# A nanobody interface on a DUF1871 protein

Target, a DUF1871 domain-containing protein from Planococcaceae: MGINEMNLRAGKVMEEWDPFSIGGDKYSEQITGVLAQLQLLNDPSSLAKNIQSIYQIAYGVWIPLEKCVAVSYKLLALKFEAKSII

Starting binder, a nanobody of 124 residues: QVQLQESGGGLVQAGGSLKLSCTASGLTLSTNGVGWFRQIARKKREFVASIVGRPGVTNYLDSVKGRFIISRDDAKNTLYLQMNSLKPEDTAVYYCAAQRGAGGLTDEEEYDYWGQGTQVTVSS

Predicted complex (target, then binder):
Amino acid sequence: MGINEMNLRAGKVMEEWDPFSIGGDKYSEQITGVLAQLQLLNDPSSLAKNIQSIYQIAYGVWIPLEKCVAVSYKLLALKFEAKSII
Amino acid sequence: QVQLQESGGGLVQAGGSLKLSCTASGLTLSTNGVGWFRQIARKKREFVASIVGRPGVTNYLDSVKGRFIISRDDAKNTLYLQMNSLKPEDTAVYYCAAQRGAGGLTDEEEYDYWGQGTQVTVSS
């Protein structure tokens, strides 16, 4: 899977995640931040804490960490698939 | 202890309006997910509306969109549901519900705290 396809699919995962049920188009700024962190981080716990913080800064509420961990695993699976050497 | 107390239900003619209130204690509504659910007789409880964050971001069941308005008074720690253009199919017991934190706001299983419910009856 190419890096451009990985970024597109990761963005779609985050749009569909929609933790507040307000529509994925409401999170474009937060999703940009999450995808930037995905480039830097390989650890699910670290990525999850960053996701939680990004959304808390924007909305003033805390998404339960276990929900952030769940989406972090999905994102990292895409990243590792993109890094695979055939 | 978290407590939610609902008021404002009653009997109203079709096309009429009601405003429901829910006062919370033991939980700050502005930093947690909150919403309204309803139970129509002999059916499962369904999501009606939610509000989260500052400023409050809202979501609605499609069939009430444009007729119902959820709002929150942070100074009074009170949640509201303004129900306009009421229809007989809106007849239900309406529940205020709250979570700690915010996530899955349309899913009743994500809510830990519930009011007792208030009956809304819309006559034709």
């Amino acid at each position: 899977m190419g890096i451009n396809e990985m970024n597109l699919r990761a963005g779609k995962v985050m749009e569909e995640w929609d933790p507040f049920s307000i529509g994925g188009d409401k999170y474009s700024e937060q999703i940009t931040g999450v995808l930037a962190q995905l480039q830097l981080l390989n650890d699910p716990s670290s990525l999850a804490k960053n996701i939680q913080s990004i959304y808390q800064i924007a909305y003033g509420v805390w998404i339960p960490l276990e929900k952030c961990v769940a989406v972090s695993y999905k994102l990292l699976a895409l990243k590792f698939e993109a890094k695979s050497i055939i | 202890q978290v407590q939610l107390q609902e008021s404002g239900g009653g009997l109203v003619q079709a096309g009429g309006s009601l405003k429901l209130s829910c006062t919370a204690s033991g939980l700050t509504l502005s930093t947690n997910g909150v919403g309204w659910f309803r139970q129509i007789a002999r059916k499962k409880r369904e999501f009606v509306a939610s509000i989260v964050g500052r400023p409050g971001v809202t979501n609605y069941l499609d069939s009430v969109k444009g007729r119902f308005i959820i709002s929150r008074d942070d100074a009074k720690n009170t949640l509201y549901l303004q129900m306009n253009s009421l229809k007989p199919e809106d007849t239900a017991v309406y529940y205020c519900a709250a979570q700690r934190g915010a996530g899955g706001l349309t899913d009743e299983e994500e809510y830990d705290y519930w009011g007792q419910g208030t009956q809304v009856t819309v006559s034709s």

The site consists mainly of two target loops, D18 to I22 and G60 to P64, flanked by the helical residues W17, A58, Y59 and K67. Numbering runs sequentially along each chain and follows no antibody scheme.

The binder begins with two of its loops on this surface. In CDR2, V52 rests on target F20 and V61, V57 lies against target I22 and Y59, R54 forms a backbone hydrogen bond with target Y59, and N59 bonds to the backbone of target S21. In CDR3, A102 sits on target F20 and V61, and the backbones of A102 and G104 bond to those of target W62 and P19, respectively. Binder L105 leans on target F20, binder T106 meets target S21, and binder E110 forms a salt bridge with target K67.

The structures and the effect of every mutation are inferred from computer predictions, with nothing measured. All mutations are in the binder, and each candidate is built on and compared with the incumbent, the best design so far.

## Around the target's D18–I22 loop

Candidate 1 combines G53K in CDR2 with L105I in CDR3, and predicted binding is reduced. Originally G53 only grazes target Y59 and V61, while L105 rests on target F20. Lysine adds a long side chain where there was none, and isoleucine moves a branch closer to the backbone. Either could disturb the fit, but the model cannot place this candidate reliably, so the cause is unclear. The starting design stays.

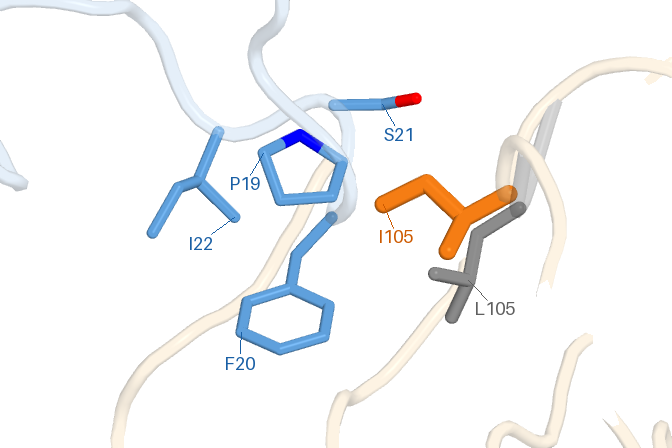
L105I near target P19, F20, S21 and I22, laid onto the earlier design's pose, with the old side chain gray, the new one orange and target residues blue. Throughout, dashed lines are the polar contacts of just the one model drawn; the discussion ignores those that don't recur across predictions.

Candidate 2 carries V52I and G104R, and the modelled interaction gets stronger. The slightly larger I52 covers target F20 and V61, as valine did. R104 keeps glycine's backbone bond to target P19, adds hydrogen bonds to target S21 and the backbone of D18, and lies against S21. Binder L105 gains a backbone bond to target F20, while binder V57 loses its packing with target Y59. Arginine's long, hydrogen-donating side chain plausibly suits this loop, though either mutation may supply the gain. Both enter the new incumbent.

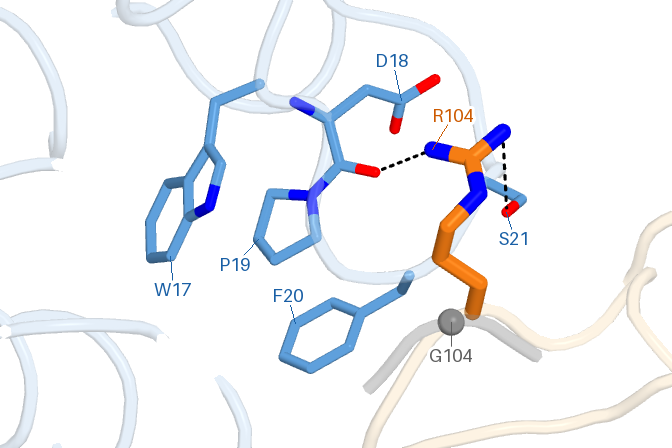
G104R beside target W17, D18, P19, F20 and S21.

Candidate 3, with R104S and E110D, is predicted to impair binding. Serine still bonds to target P19 and S21, but gives up the bond to D18 and the packing on S21. The shorter D110 preserves the salt bridge to target K67. In CDR2, V57 shifts from target I22 to Y59, and binder N59 settles against target I22. Lost reach at 104 is one possible explanation, but both side chains shorten together. Neither mutation is kept.

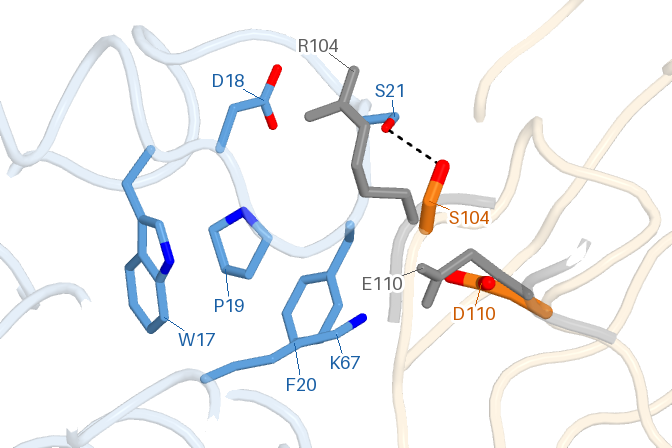
R104S and E110D with the target's W17–S21 stretch and K67.

Candidate 4 makes the single mutation R104F and is less likely to bind, by the model. The ring finds new neighbors in target W17, P19 and K67, and the backbone bond to P19 survives. However, arginine's bonds to target D18 and S21 disappear, and binder A102 and L105 lose, respectively, their packing and their backbone bond with target F20. The new nonpolar contact apparently fails to repay these losses, so R104 stays.

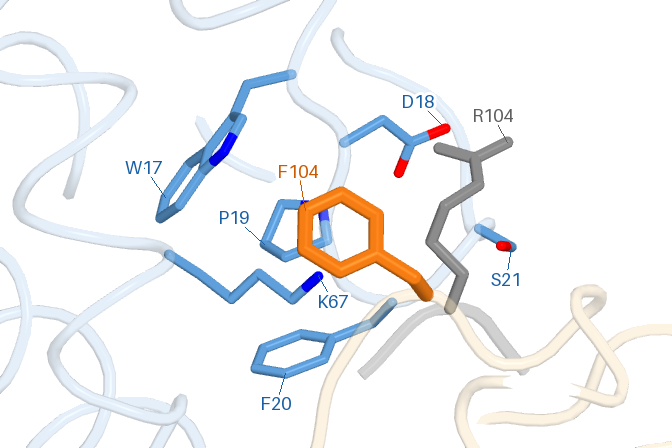
R104F among target W17, D18, P19, F20, S21 and K67.

Candidate 5 pairs R104G with D107S, and predicted binding is sharply reduced. Glycine removes the side chain that reached target D18 and S21. Binder D107 has no consistent contact with the target, so any role it plays may be indirect, perhaps in shaping CDR3. No dependable complex emerges to separate these effects, and the incumbent stands.

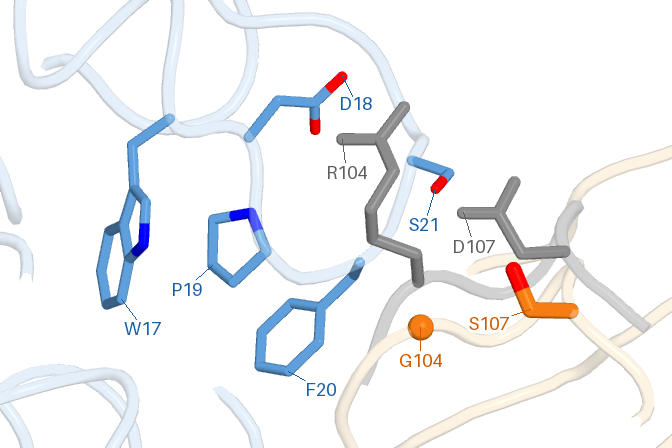
R104G and D107S, with target residues W17 to S21 drawn.

## The Y59–V61 edge and its surroundings

Candidate 6 introduces G53L and E110L, which are expected to reduce affinity greatly. Leucine at 53 adds bulk where glycine barely meets target Y59 and V61. Leucine at 110 has no negative charge to pair with target K67. Crowding and a lost salt bridge are both reasonable suspects, but the binder's placement is too uncertain to confirm either. Both mutations are dropped.

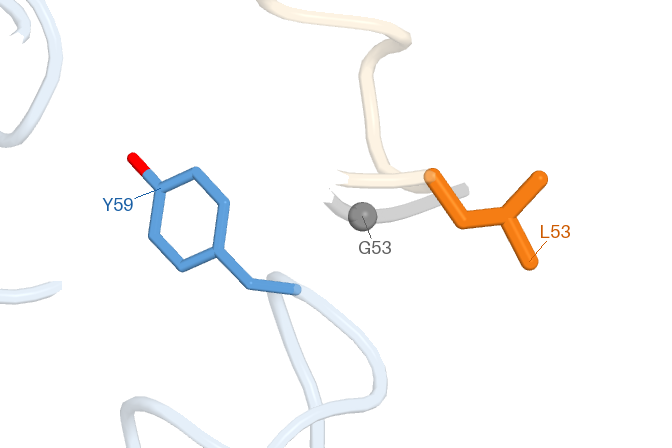
G53L next to target Y59.

With S30Y in CDR1 and R54K in CDR2, candidate 7 leaves predicted binding essentially unchanged. Binder S30 skims target V61, and the much larger tyrosine merely skims G60 as well. K54 keeps arginine's positive charge but only brushes target Y59, without the former backbone bond. These peripheral positions seem tolerant, unless the effects cancel. The incumbent is retained.

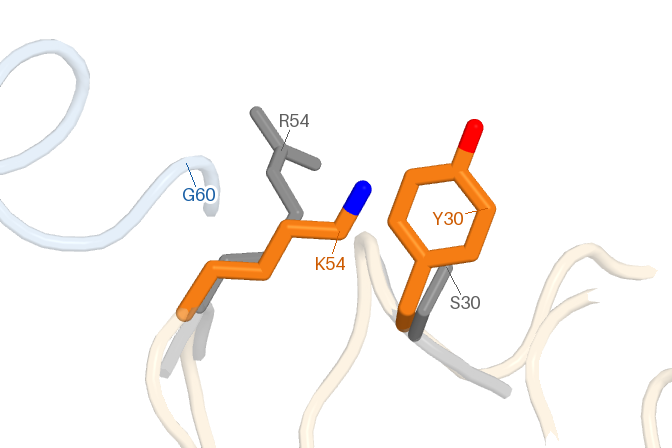
S30Y and R54K, shown with target G60.

Candidate 8 combines N32I in CDR1 with R104G, and the modelled interaction stays about as strong. Position 32 just grazes target V61 with either side chain. G104 retains only the backbone bond to target P19. Binder A102 loses its packing with target F20, while binder V57 regains target Y59.

Arginine at 104 is therefore not indispensable in every setting. Comparison with candidate 5 casts suspicion on D107S, although N32I could be compensating here. Neither mutation is carried forward.

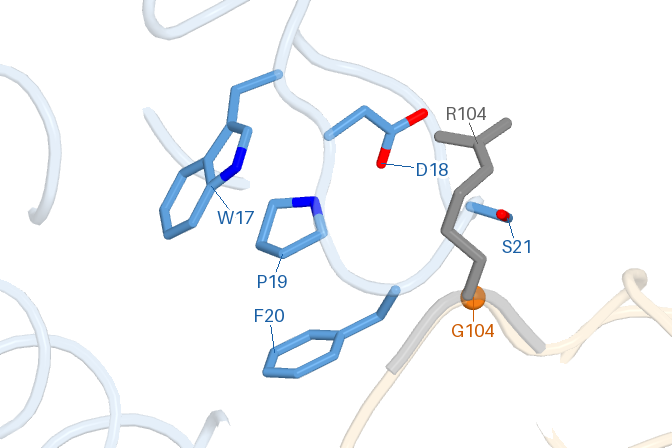
R104G alongside the target's W17–S21 stretch.

Candidate 9 brings N32R and I52L, and predicted binding is greatly improved. R32, like asparagine before it, hardly reaches target V61. L52 keeps target F20 and V61 and extends to Y59. Binder V57 also comes to rest on target Y59, and binder A102 adds target I63.

Leucine has the same size as isoleucine but branches farther from the backbone, which may fit this hydrophobic patch better. The contacts point toward position 52, yet N32R could contribute indirectly. The new incumbent contains both.

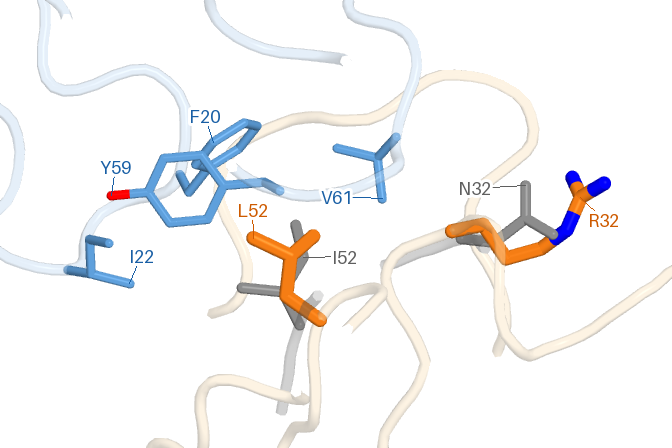
I52L and N32R, with target F20, I22, Y59 and V61.

## The face around target F20 and S21

Candidate 10 changes only G103D, and the modelled interaction gets much weaker. Binder G103 lies in light contact with target P19, F20 and K67. An aspartate might seem a natural partner for that lysine, yet the model finds no convincing way to seat the binder. There may be no room for a charged side chain, or CDR3 may need a backbone shape that glycine adopts most easily. Glycine stays.

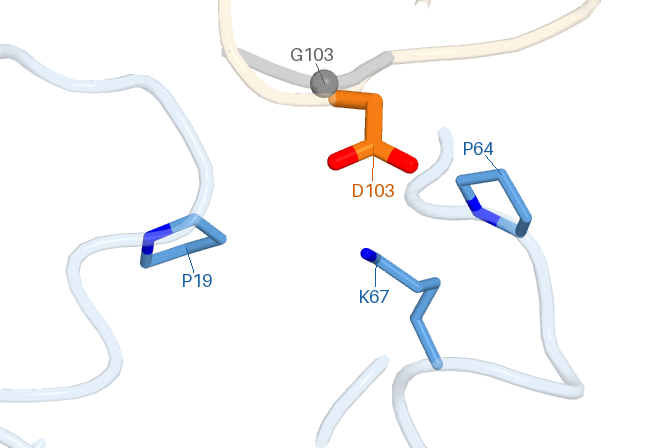
G103D near target P19, P64 and K67.

Candidate 11, the single CDR2 mutation N59L, is expected to enhance affinity. In the incumbent, binder N59 no longer makes its original hydrogen bond and only brushes target S21. Leucine does the same, so the contacts do not explain the gain. Replacing a polar group that has no bonding partner on the target may simply cost little. L59 joins the incumbent.

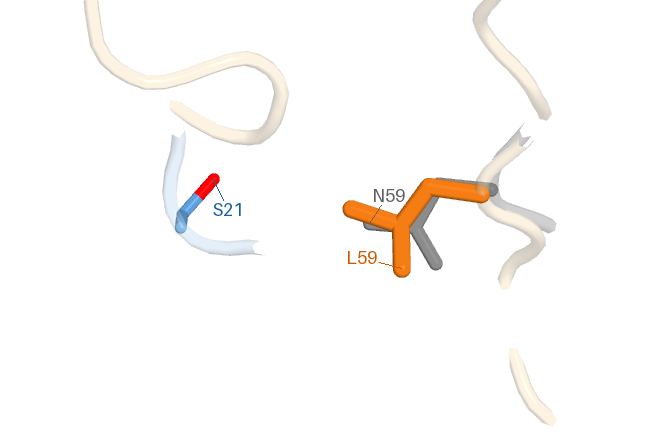
N59L beside target S21.

Candidate 12 carries L52F and E110Y and is far less likely to bind, by the model. L52 nestles among target F20, Y59 and V61, where a rigid ring may be too large. Tyrosine at 110 also removes the charge that pairs with target K67. With no reliable structure, the loss cannot be divided between them, and both are discarded.

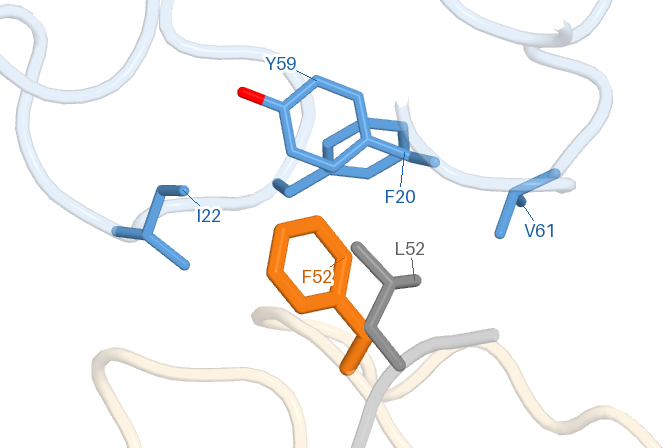
L52F among target F20, I22, Y59 and V61.

Candidate 13 makes R104V alone, and predicted binding is reduced. In this incumbent, arginine bonds to the backbones of target D18 and P19 and lies against S21. Valine keeps only the P19 bond, which needs no side chain. As with phenylalanine, a hydrophobic group seems a poor substitute beside this loop, even though glycine was tolerated alongside N32I. R104 remains.

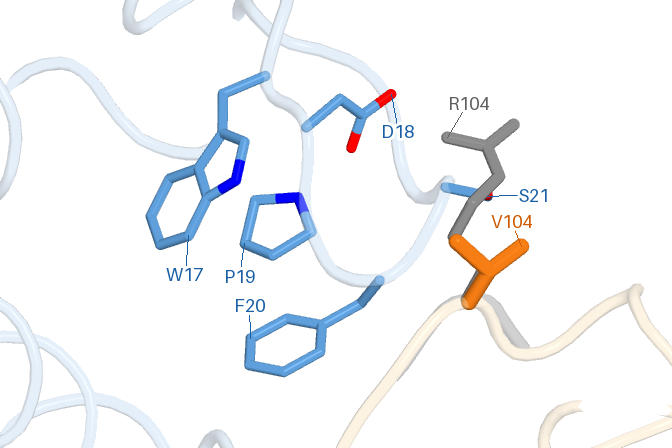
R104V with target W17, D18, P19, F20 and S21.

Candidate 14 joins L52F to A102I, a pair predicted to impair binding severely. The small A102 fits against target F20, V61 and I63 while its backbone bonds to W62. Binder L52 shares F20 and V61, so enlarging both residues may overfill the same patch. The model offers no trustworthy arrangement, and because L52F also appears in candidate 12, the effect of A102I alone remains unknown. The incumbent holds.

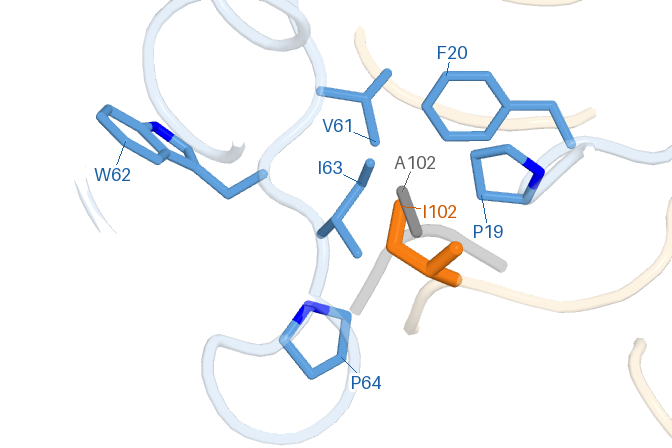
A102I beside target P19, F20 and the V61–P64 stretch.

In candidate 15, A102D accompanies R104V, and the modelled interaction becomes far weaker. The binder's position is again unresolved. R104V alone caused a smaller loss on this same incumbent, which implicates A102D in the extra damage. Aspartate would put a larger, charged group against target F20, V61 and I63, where shedding its surrounding water is probably costly. Neither mutation is kept.

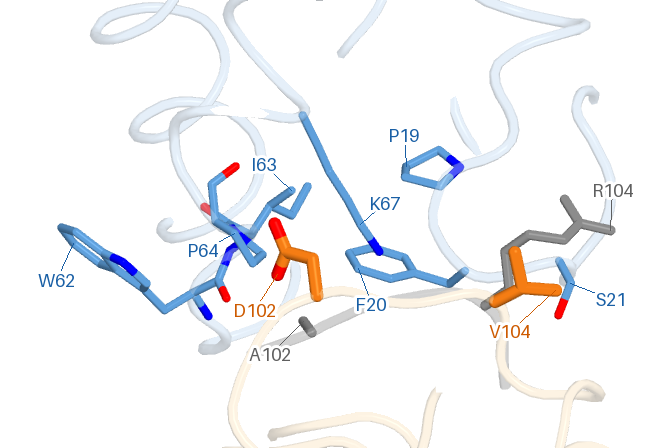
A102D and R104V, laid onto the earlier design's pose, with target P19 to S21, W62 to P64 and K67.

## CDR2 against target Y59

Candidate 16 has G53Q and V57A, and expected affinity falls steeply. Glutamine only skims target Y59 and G60, much as glycine skimmed Y59 and V61. Alanine loses valine's packing against target I22 and Y59 and makes no lasting contact of its own. Binder R54 gains packing with target Y59 and a bond to the backbone of target I57, evidently without making up the difference. The missing hydrophobic contact is a plausible cause, though Q53 may contribute. The incumbent stays.

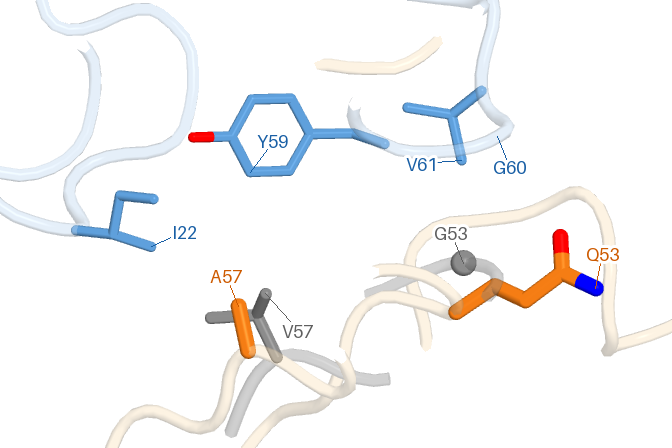
G53Q and V57A with target I22, Y59, G60 and V61.

Candidate 17 combines L52I with G53K and is predicted to impair binding. I52 touches target F20, Y59 and V61, just as leucine does. K53 bonds to the backbone of target A58 and lies against target Y59, while binder L59 gains contact with target I22. These added contacts do not account for a loss. A poorer fit at 52 or strain from replacing glycine may outweigh them, and neither mutation is adopted.

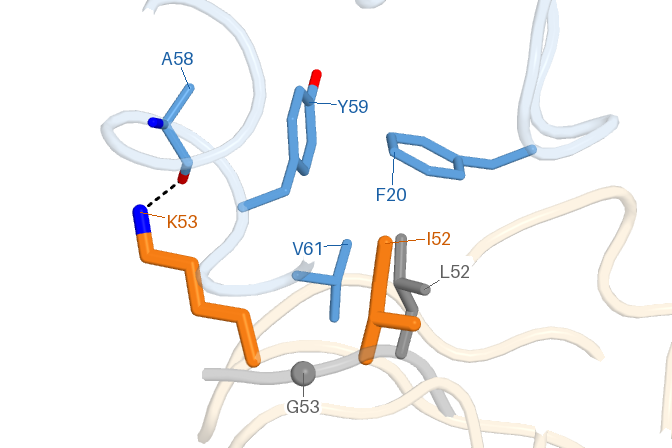
L52I and G53K near target F20, A58, Y59 and V61.

## The whole interface

The best design overall is candidate 11, which differs from the start by N32R, V52L, N59L and G104R. Its interface is modelled with confidence, and its predicted binding is greatly improved over the start.

Final binder: QVQLQESGGGLVQAGGSLKLSCTASGLTLSTRGVGWFRQIARKKREFVASILGRPGVTLYLDSVKGRFIISRDDAKNTLYLQMNSLKPEDTAVYYCAAQRGAGRLTDEEEYDYWGQGTQVTVSS

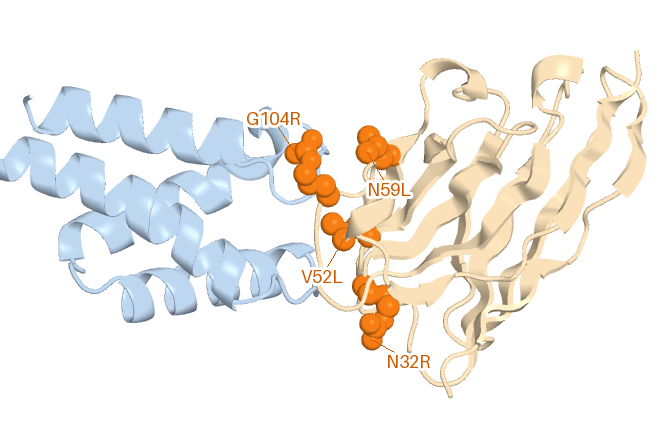
The whole final complex, with the target pale blue, the binder pale orange and the side chains that differ from the start as orange spheres.

The predictions favor a closely fitted hydrophobic center over target F20, Y59, V61, I63 and I22. The binder supplies it with leucine at 52, valine at 57, a small alanine at 102 and leucine at 105. Backbone hydrogen bonds frame this center, running from binder 54, 102, 104 and 105 to target Y59, W62, P19 and F20, respectively.

At the polar edge, the predictions favor arginine at binder 104, reaching target D18 and S21, and an acidic residue at 110 facing target K67. Leucine at binder 59 is preferred to asparagine despite little contact. Arginine at 32 belongs to the best design, but its separate contribution is unknown.

The clearest things to avoid, by the model, are aspartate at binder 102 or 103 and phenylalanine or valine at 104. Candidates that replace G53, put a ring at 52, enlarge A102, shrink V57 or remove the charge at 107 or 110 also fare worse. Those warnings are less certain, because each of these mutations comes paired with another.